User: How does this starting nanobody sit on its target, a rosid protein containing a helicase C-terminal domain?

Target: MLLSFQQSSVPLLFKTAERLLQVRGRGKCKFILAYVSRARSMDTLILDEASRHGMRMIEVDGTRSVVGNLQGVIYEITLN

Nanobody: QVQLQESGGGLVQAGGSLRLSCAASGRTSSIFLMGWFRQAPGKEREFVAAIAWLFSYTKYVDSVKGRFTISRDNSKNTVYLEMNSLKPEDTAVYYCGALKEYNGYSEGPRYVDYWGQGTQVTVSS

The two are predicted to dock like this:
């Protein structure tokens, strides 16, 4: 998933992601977040929403890159 | 696989300032968060501050807000804690910790994957 949405859409995205992860029920599903850090407010919102939904975030090894002048990275997100 | 080396502790008078450093080495590409915890004699190790390695995200325990600042220099794999307006209750061993993942409970010491050896901060009145 790419965070090109308005900041107001991020809570809905995480709520939807939580529901989809719960539906699998076995803990094998992962929500993949491809993220480019542009603003502190969005960085904070992403981490706060993951926290609110009981999610774990881990960086996918080897995915740090520069996109324009910005830092990009891919995360795996799971419940628990 | 990740080694953390703290420095900068010492004895300081109340109202004074100290700057702690934590240099990370080894497989540092896996670090999500770095942070500082402290443990006073007879107390549990408690969260002080954290900073995300790639995000512009910081968090502080309420008792240090406005007095402590966490920052990082990724070119040196180093995190800093600037401690100003120090009080005797800040006296503790300060530990650097690194977390491979973010889980919403990053303030708990049990989620820390790698610890430094600790550096003593003593604030006299």

Reply: All structures and binding effects here are a model's predictions, not measurements. Numbering runs sequentially along each chain, without an antibody scheme.

In CDR1, Arg27 forms a salt bridge with target Asp61, Ser29 and Ile31 make backbone hydrogen bonds to target Arg64, and Phe32 rests on target Leu47, Met57 and Tyr75. CDR2 runs from the target's strands to the helix bearing its Asp43 and Leu47. In CDR3, Glu101 pairs with target Arg56, and Tyr102 lies between that helix and the strand carrying target Met57.

User: Is S56N in the nanobody a neutral change for predicted binding?

Reply: Yes, neutral. In CDR2, Asn56 leans on target Arg40 and keeps the backbone hydrogen bond to target Asp43, just as serine does. The larger polar group finds no new partner, so the starting design remains the current lead.

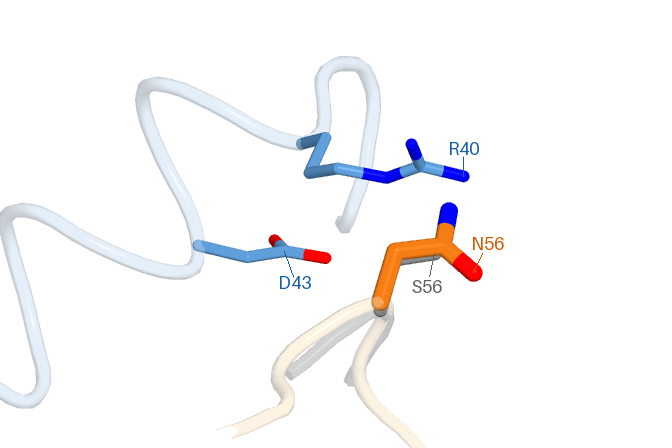
S56N beside target Arg40 and Asp43, with the old side chain gray, the new one orange and target residues blue. Throughout, dashed lines are the polar contacts of just the one model drawn; only those that persist from model to model count as bonds in the text.

User: Do W53M and S56L together undermine what the current lead does well?

Reply: No, they are predicted to build on it, and this variant becomes the current lead. Leu56 keeps serine's contacts and adds packing against target Ala39 and Asp43. Also in CDR2, Trp53 only grazes target Arg64, and Met53 has no lasting partner. Leucine's extra nonpolar surface may explain the gain, but neither replacement is tested alone.

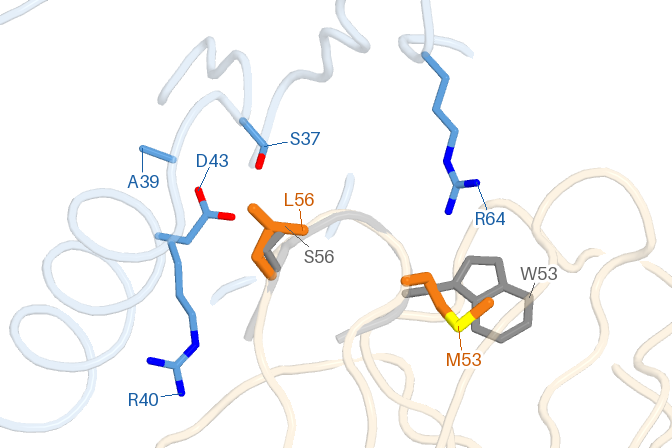
S56L and W53M with target Ala39, Arg40, Asp43 and Arg64.

User: Which direction does predicted affinity move with E101R, Y102F and Y105I?

Reply: It stays put. Arg101 trades the salt bridge to target Arg56 for two positive charges side by side. Phe102 loses the hydrogen bond to target Leu47's backbone but keeps its packing, and Ile105 reaches target Gly54, where tyrosine has no steady contact. The salt bridge seems dispensable, unless new packing offsets its loss.

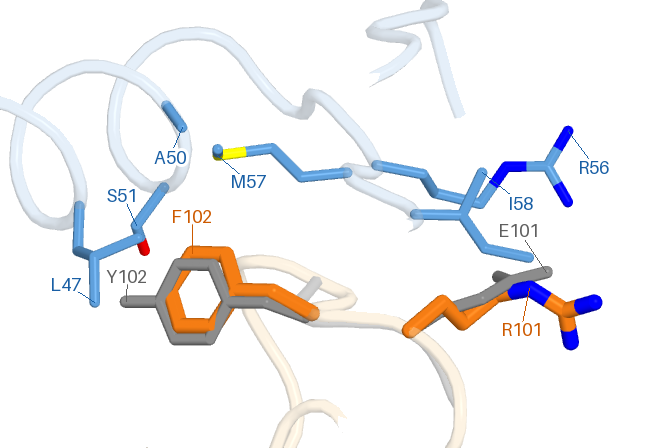
Y102F and E101R with target Leu47, Arg56, Met57 and Ile58.

User: Would swapping the current lead for the L54I, F55V, Y57R variant improve our hit?

Reply: No, it is predicted to be a lateral change. In CDR2, Ile54 adds contact with target Gln71, Val55 keeps phenylalanine's neighbors except target Ile46, and Arg57 forms a salt bridge with target Asp48. Meanwhile, Ser29 loses its bond to target Arg64 and Leu56 leaves target Ala39, so gains and losses may cancel.

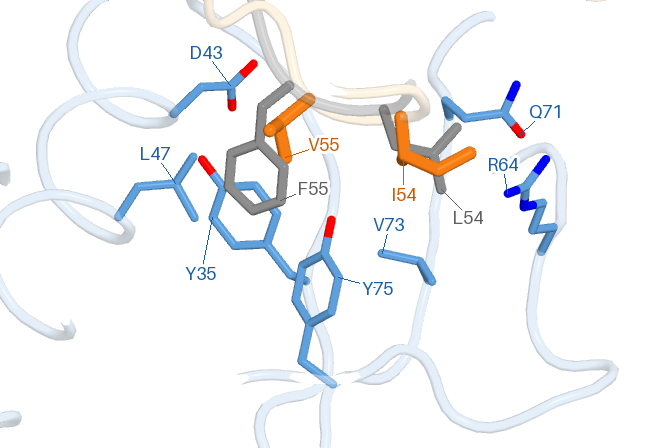
F55V and L54I with target Tyr35, Leu47, Arg64, Val73 and Tyr75.

User: Is the combination of Y102Q, N103V and G104Y neutral?

Reply: No, it is predicted to be highly detrimental, and the model cannot place the nanobody reliably. In the current lead, Tyr102's ring sits against target Leu47, Ser51 and Met57, while Asn103 and Gly104 only skim the surface. Losing the ring is a plausible cause, though replacing a flexible glycine could also distort CDR3.

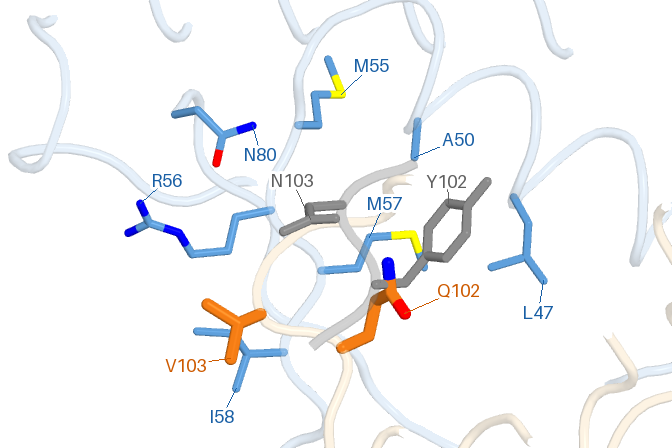
Y102Q and N103V with target Leu47, Arg56, Met57 and Asn80.

User: Does L56I undermine the current lead?

Reply: No, it is expected to keep pace. Like leucine, Ile56 nestles against target Ala39, Arg40 and Asp43 and retains the backbone bond to Asp43. This spot apparently accepts either branching pattern.

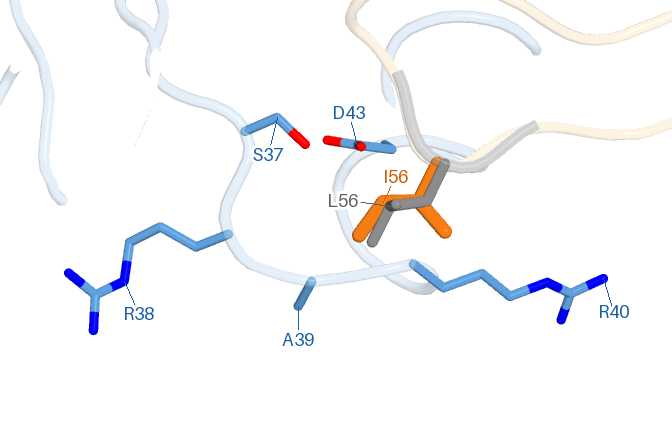
L56I with target Ala39, Arg40 and Asp43.

User: Where does predicted affinity go with S29G?

Reply: Nowhere. Gly29 keeps the backbone hydrogen bond to target Arg64, which evidently needs no serine side chain. Leu56 picks up a backbone bond to target Arg40, without a clear benefit.

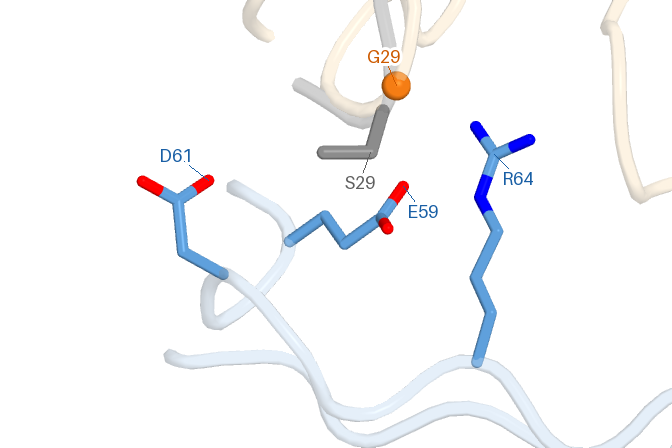
S29G with target Glu59, Asp61 and Arg64.

User: Would the S29T variant be an improvement?

Reply: No, the prediction is a sideways move. Thr29 makes the same backbone bond to target Arg64, and its extra methyl group gains no contact.

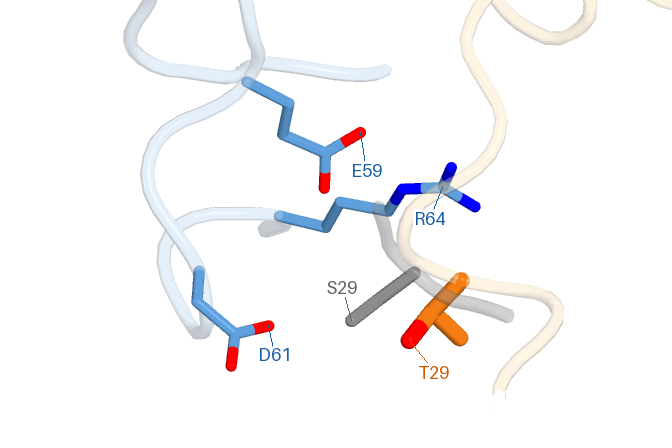
S29T with target Glu59, Asp61 and Arg64.

User: Are F32Y, F55Y and Y102Q neutral as a set?

Reply: No, predicted binding falls sharply, leaving no dependable pose. All three original rings touch target Leu47, and Phe32 and Phe55 also meet target Tyr75. Two added hydroxyls and an amide may suit this largely nonpolar patch poorly. Y102Q recurs from the earlier steep drop, but its share cannot be separated.

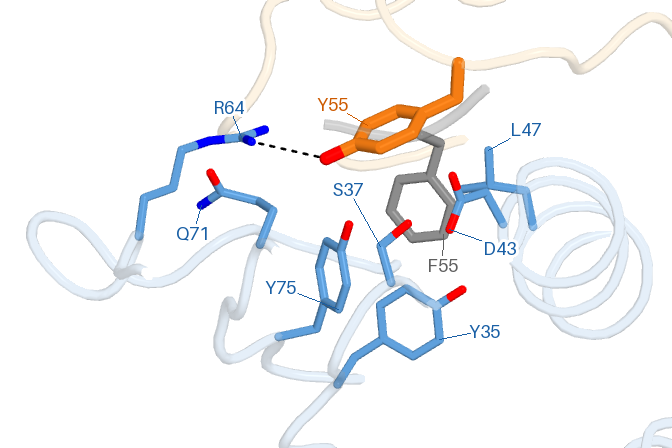
F55Y with target Tyr35, Asp43, Leu47 and Tyr75.

User: Do S29Y and L56N undermine the current lead?

Reply: Yes, they are predicted to weaken binding. Tyr29 keeps the backbone bond to target Arg64 and adds contact with target Asp61. Asn56 gives up leucine's packing on target Ala39 and Asp43, returning to serine's contacts. That makes position 56 the likelier cause, although the tyrosine may contribute.

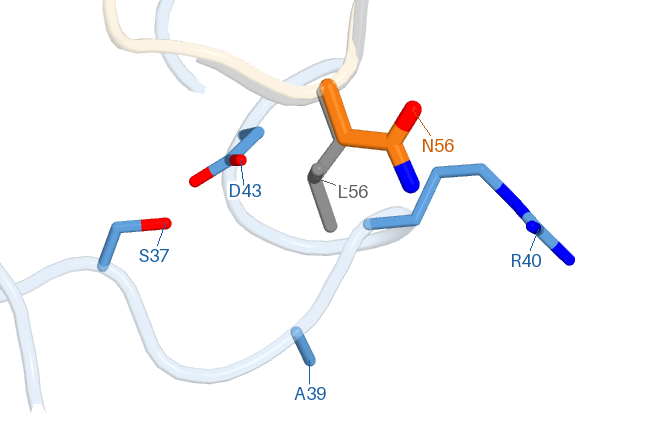
L56N with target Ala39, Arg40 and Asp43.

User: Which way does predicted affinity move with Y102F alone?

Reply: It holds level. Phe102 loses the hydroxyl's bond to target Leu47, but still lies against target Leu47, Ser51 and Met57, adds Ala50, and keeps its backbone pairing with Met57. The hydroxyl therefore looks optional.

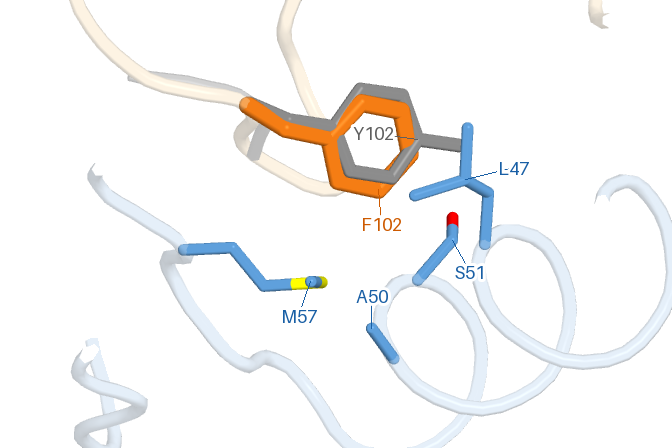
Y102F with target Leu47, Ala50, Ser51 and Met57.

User: Would trading the current lead for the Y102D variant help?

Reply: No, it is a large predicted setback, with no trustworthy pose. Aspartate removes the ring and would put a charge beside target Leu47 and Met57, where shedding water is probably costly. This single replacement shows how sensitive position 102 is.

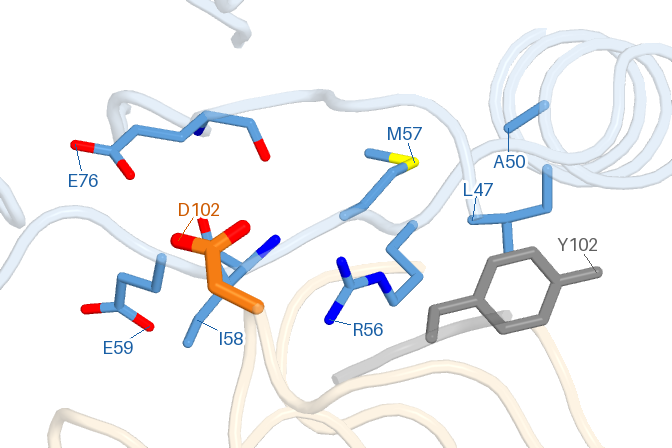
Y102D laid onto the earlier design's pose, with target Leu47, Ala50 and Met57.

User: Is combining S29T, F32W and E101R neutral?

Reply: No, it is computed to be severely detrimental, and the binding position becomes uncertain. S29T is tolerated alone and E101R in another combination, which casts suspicion on F32W. Tryptophan may be too bulky for phenylalanine's place among target Leu47, Met57 and Tyr75.

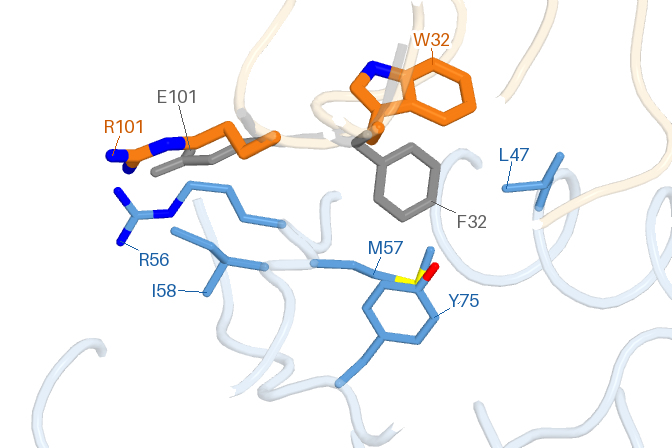
F32W and E101R with target Leu47, Arg56, Met57 and Tyr75.

User: Do S29P, F32I and Y102H undermine the current lead?

Reply: Yes, predicted binding is weaker, and no reliable pose emerges. Proline constrains the backbone that bonds to target Arg64, isoleucine removes a ring from beside target Tyr75, and histidine offers target Leu47 and Met57 a smaller, more polar ring. Any of these could be responsible.

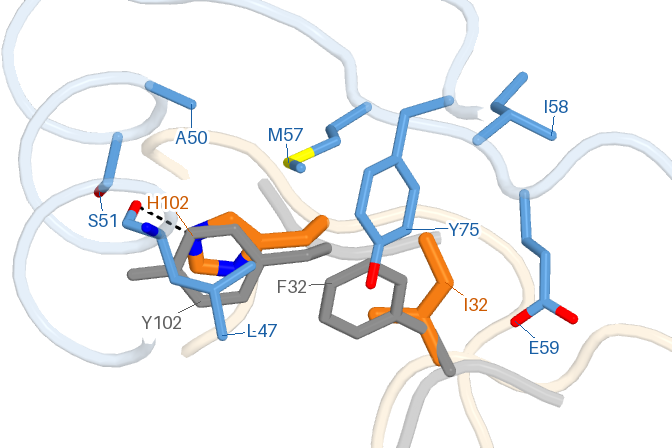
Y102H and F32I with target Leu47, Ala50, Met57 and Tyr75.

User: Which direction does predicted affinity take with F32L and L56M?

Reply: Steeply downward, with no convincing placement. Position 56 stays docked with serine, asparagine, leucine or isoleucine, so F32L seems the likelier cause. Leucine is nonpolar, but may not match a flat ring's fit against target Met57 and Tyr75.

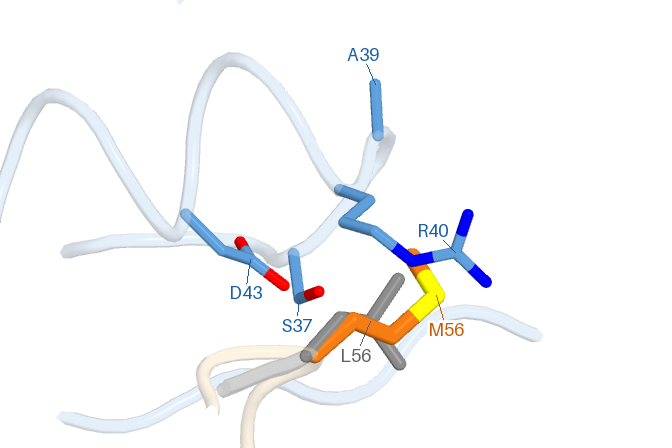
L56M with target Ser37, Ala39, Arg40 and Asp43.

User: Would switching to the Y105R variant improve our hit?

Reply: No, it is expected to be about equal. In CDR3, Tyr105 has no steady target contact, and Arg105 merely brushes target Asn80. Leu56 again gains a backbone bond to target Arg40, to no evident effect.

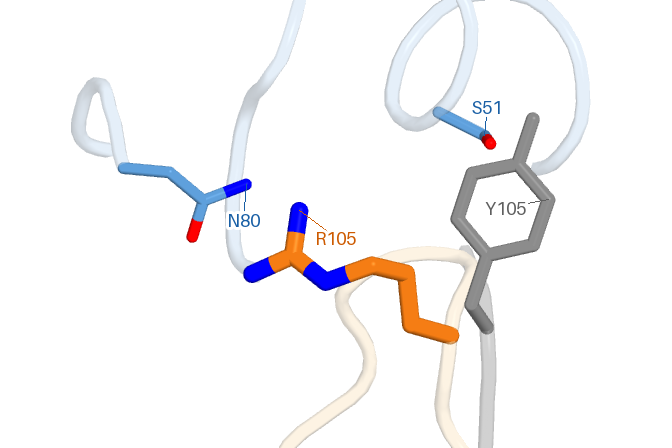
Y105R with target Ser51 and Asn80.

User: Is F55M neutral for binding?

Reply: No, it is predicted to be beneficial and gives us a new current lead. Met55 keeps phenylalanine's contacts with target Tyr35, Asp43, Leu47 and Tyr75, while losing Ile46. A flexible nonpolar chain may settle more comfortably between helix and strands, but the contacts alone do not explain the gain.

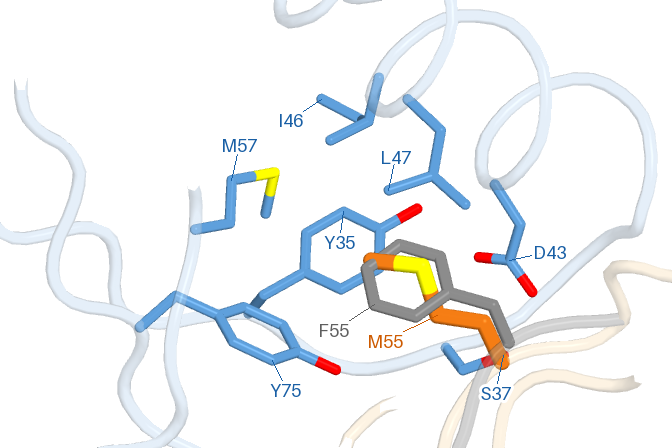
F55M with target Tyr35, Asp43, Ile46, Leu47 and Tyr75.

User: Do A52P, L54S and Y102F undermine that current lead?

Reply: No, they are predicted to build on it, and all three carry forward. In CDR2, Pro52 lightly touches target Leu47, where alanine has no steady contact. Ser54 gives up leucine's packing on target Arg64 and Gln71, keeps Val73, and hydrogen-bonds to target Glu59. Phe102 again trades the hydroxyl's bond for contact with target Ala50.

Elsewhere, Thr28 and Ile31 gain backbone bonds to target Arg64, and Phe32 reaches target Ile58. Since Y102F alone is neutral in the previous lead, the CDR2 pair may be responsible, perhaps by stiffening the loop and making room for CDR1.

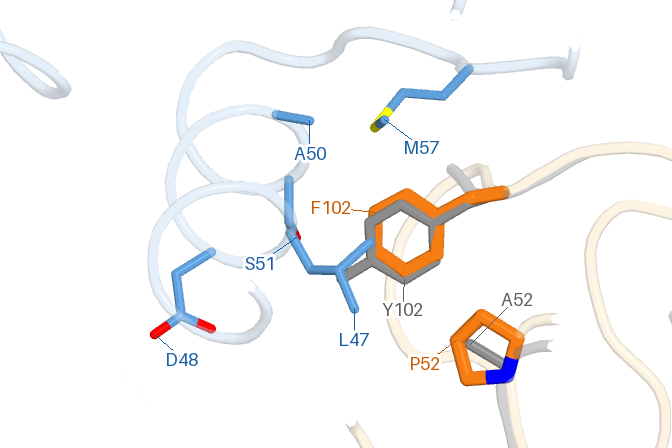
Y102F and A52P with target Leu47, Ala50, Ser51 and Met57.

User: Where does predicted affinity move with T28G, S29Y and E101D?

Reply: It stays about the same, so the current lead stands. Gly28 loses threonine's backbone bond to target Arg64, and Tyr29 loses serine's hydrogen bond to target Asp61. Asp101, though shorter, keeps the salt bridge to target Arg56, while Asn103 slips off that residue. These polar contacts in CDR1 appear to have some slack.

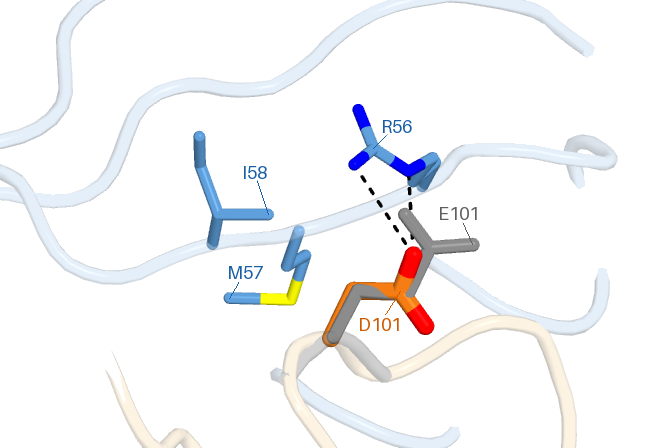
E101D with target Arg56, Met57 and Ile58.

User: Which design comes out best overall?

Reply: The one carrying A52P, W53M, L54S, F55M, S56L and Y102F. It is predicted to bind far better than the start, with a confidently modelled interface.

Final nanobody: QVQLQESGGGLVQAGGSLRLSCAASGRTSSIFLMGWFRQAPGKEREFVAAIPMSMLYTKYVDSVKGRFTISRDNSKNTVYLEMNSLKPEDTAVYYCGALKEFNGYSEGPRYVDYWGQGTQVTVSS

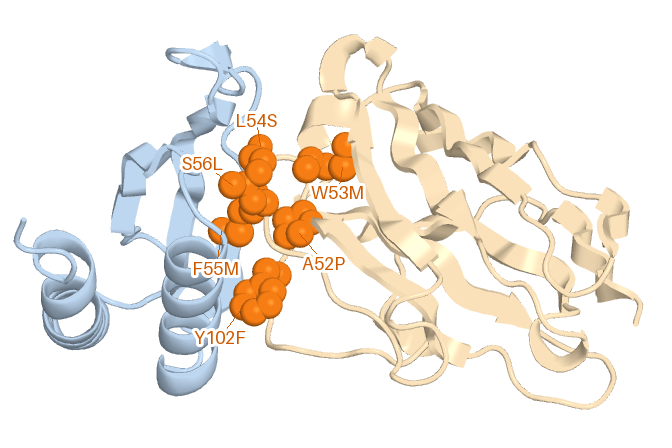
The whole final complex, with the target pale blue, the nanobody pale orange and side chains that differ from the start as orange spheres.

User: What does this target want from a binder?

Reply: The predictions favor nonpolar cover around target Leu47, Met57 and Tyr75, supplied by nanobody positions 32, 55 and 102. Position 102 favors phenylalanine or tyrosine, with its backbone paired to target Met57. Position 32 is safest as phenylalanine: every variant altering it loses ground, though each carries other replacements too. Position 55 does best with methionine.

Around that core, the predictions favor leucine or isoleucine at nanobody position 56, beside target Ala39 and Asp43, and Pro52 together with a small, polar Ser54 facing target Glu59. Nanobody positions 29, 101 and 105 accept varied side chains, and new salt bridges do not necessarily help. The replacements to avoid are aspartate and probably other polar substitutes at 102, changes of size or shape at 32, and probably a return to a small polar residue at 56.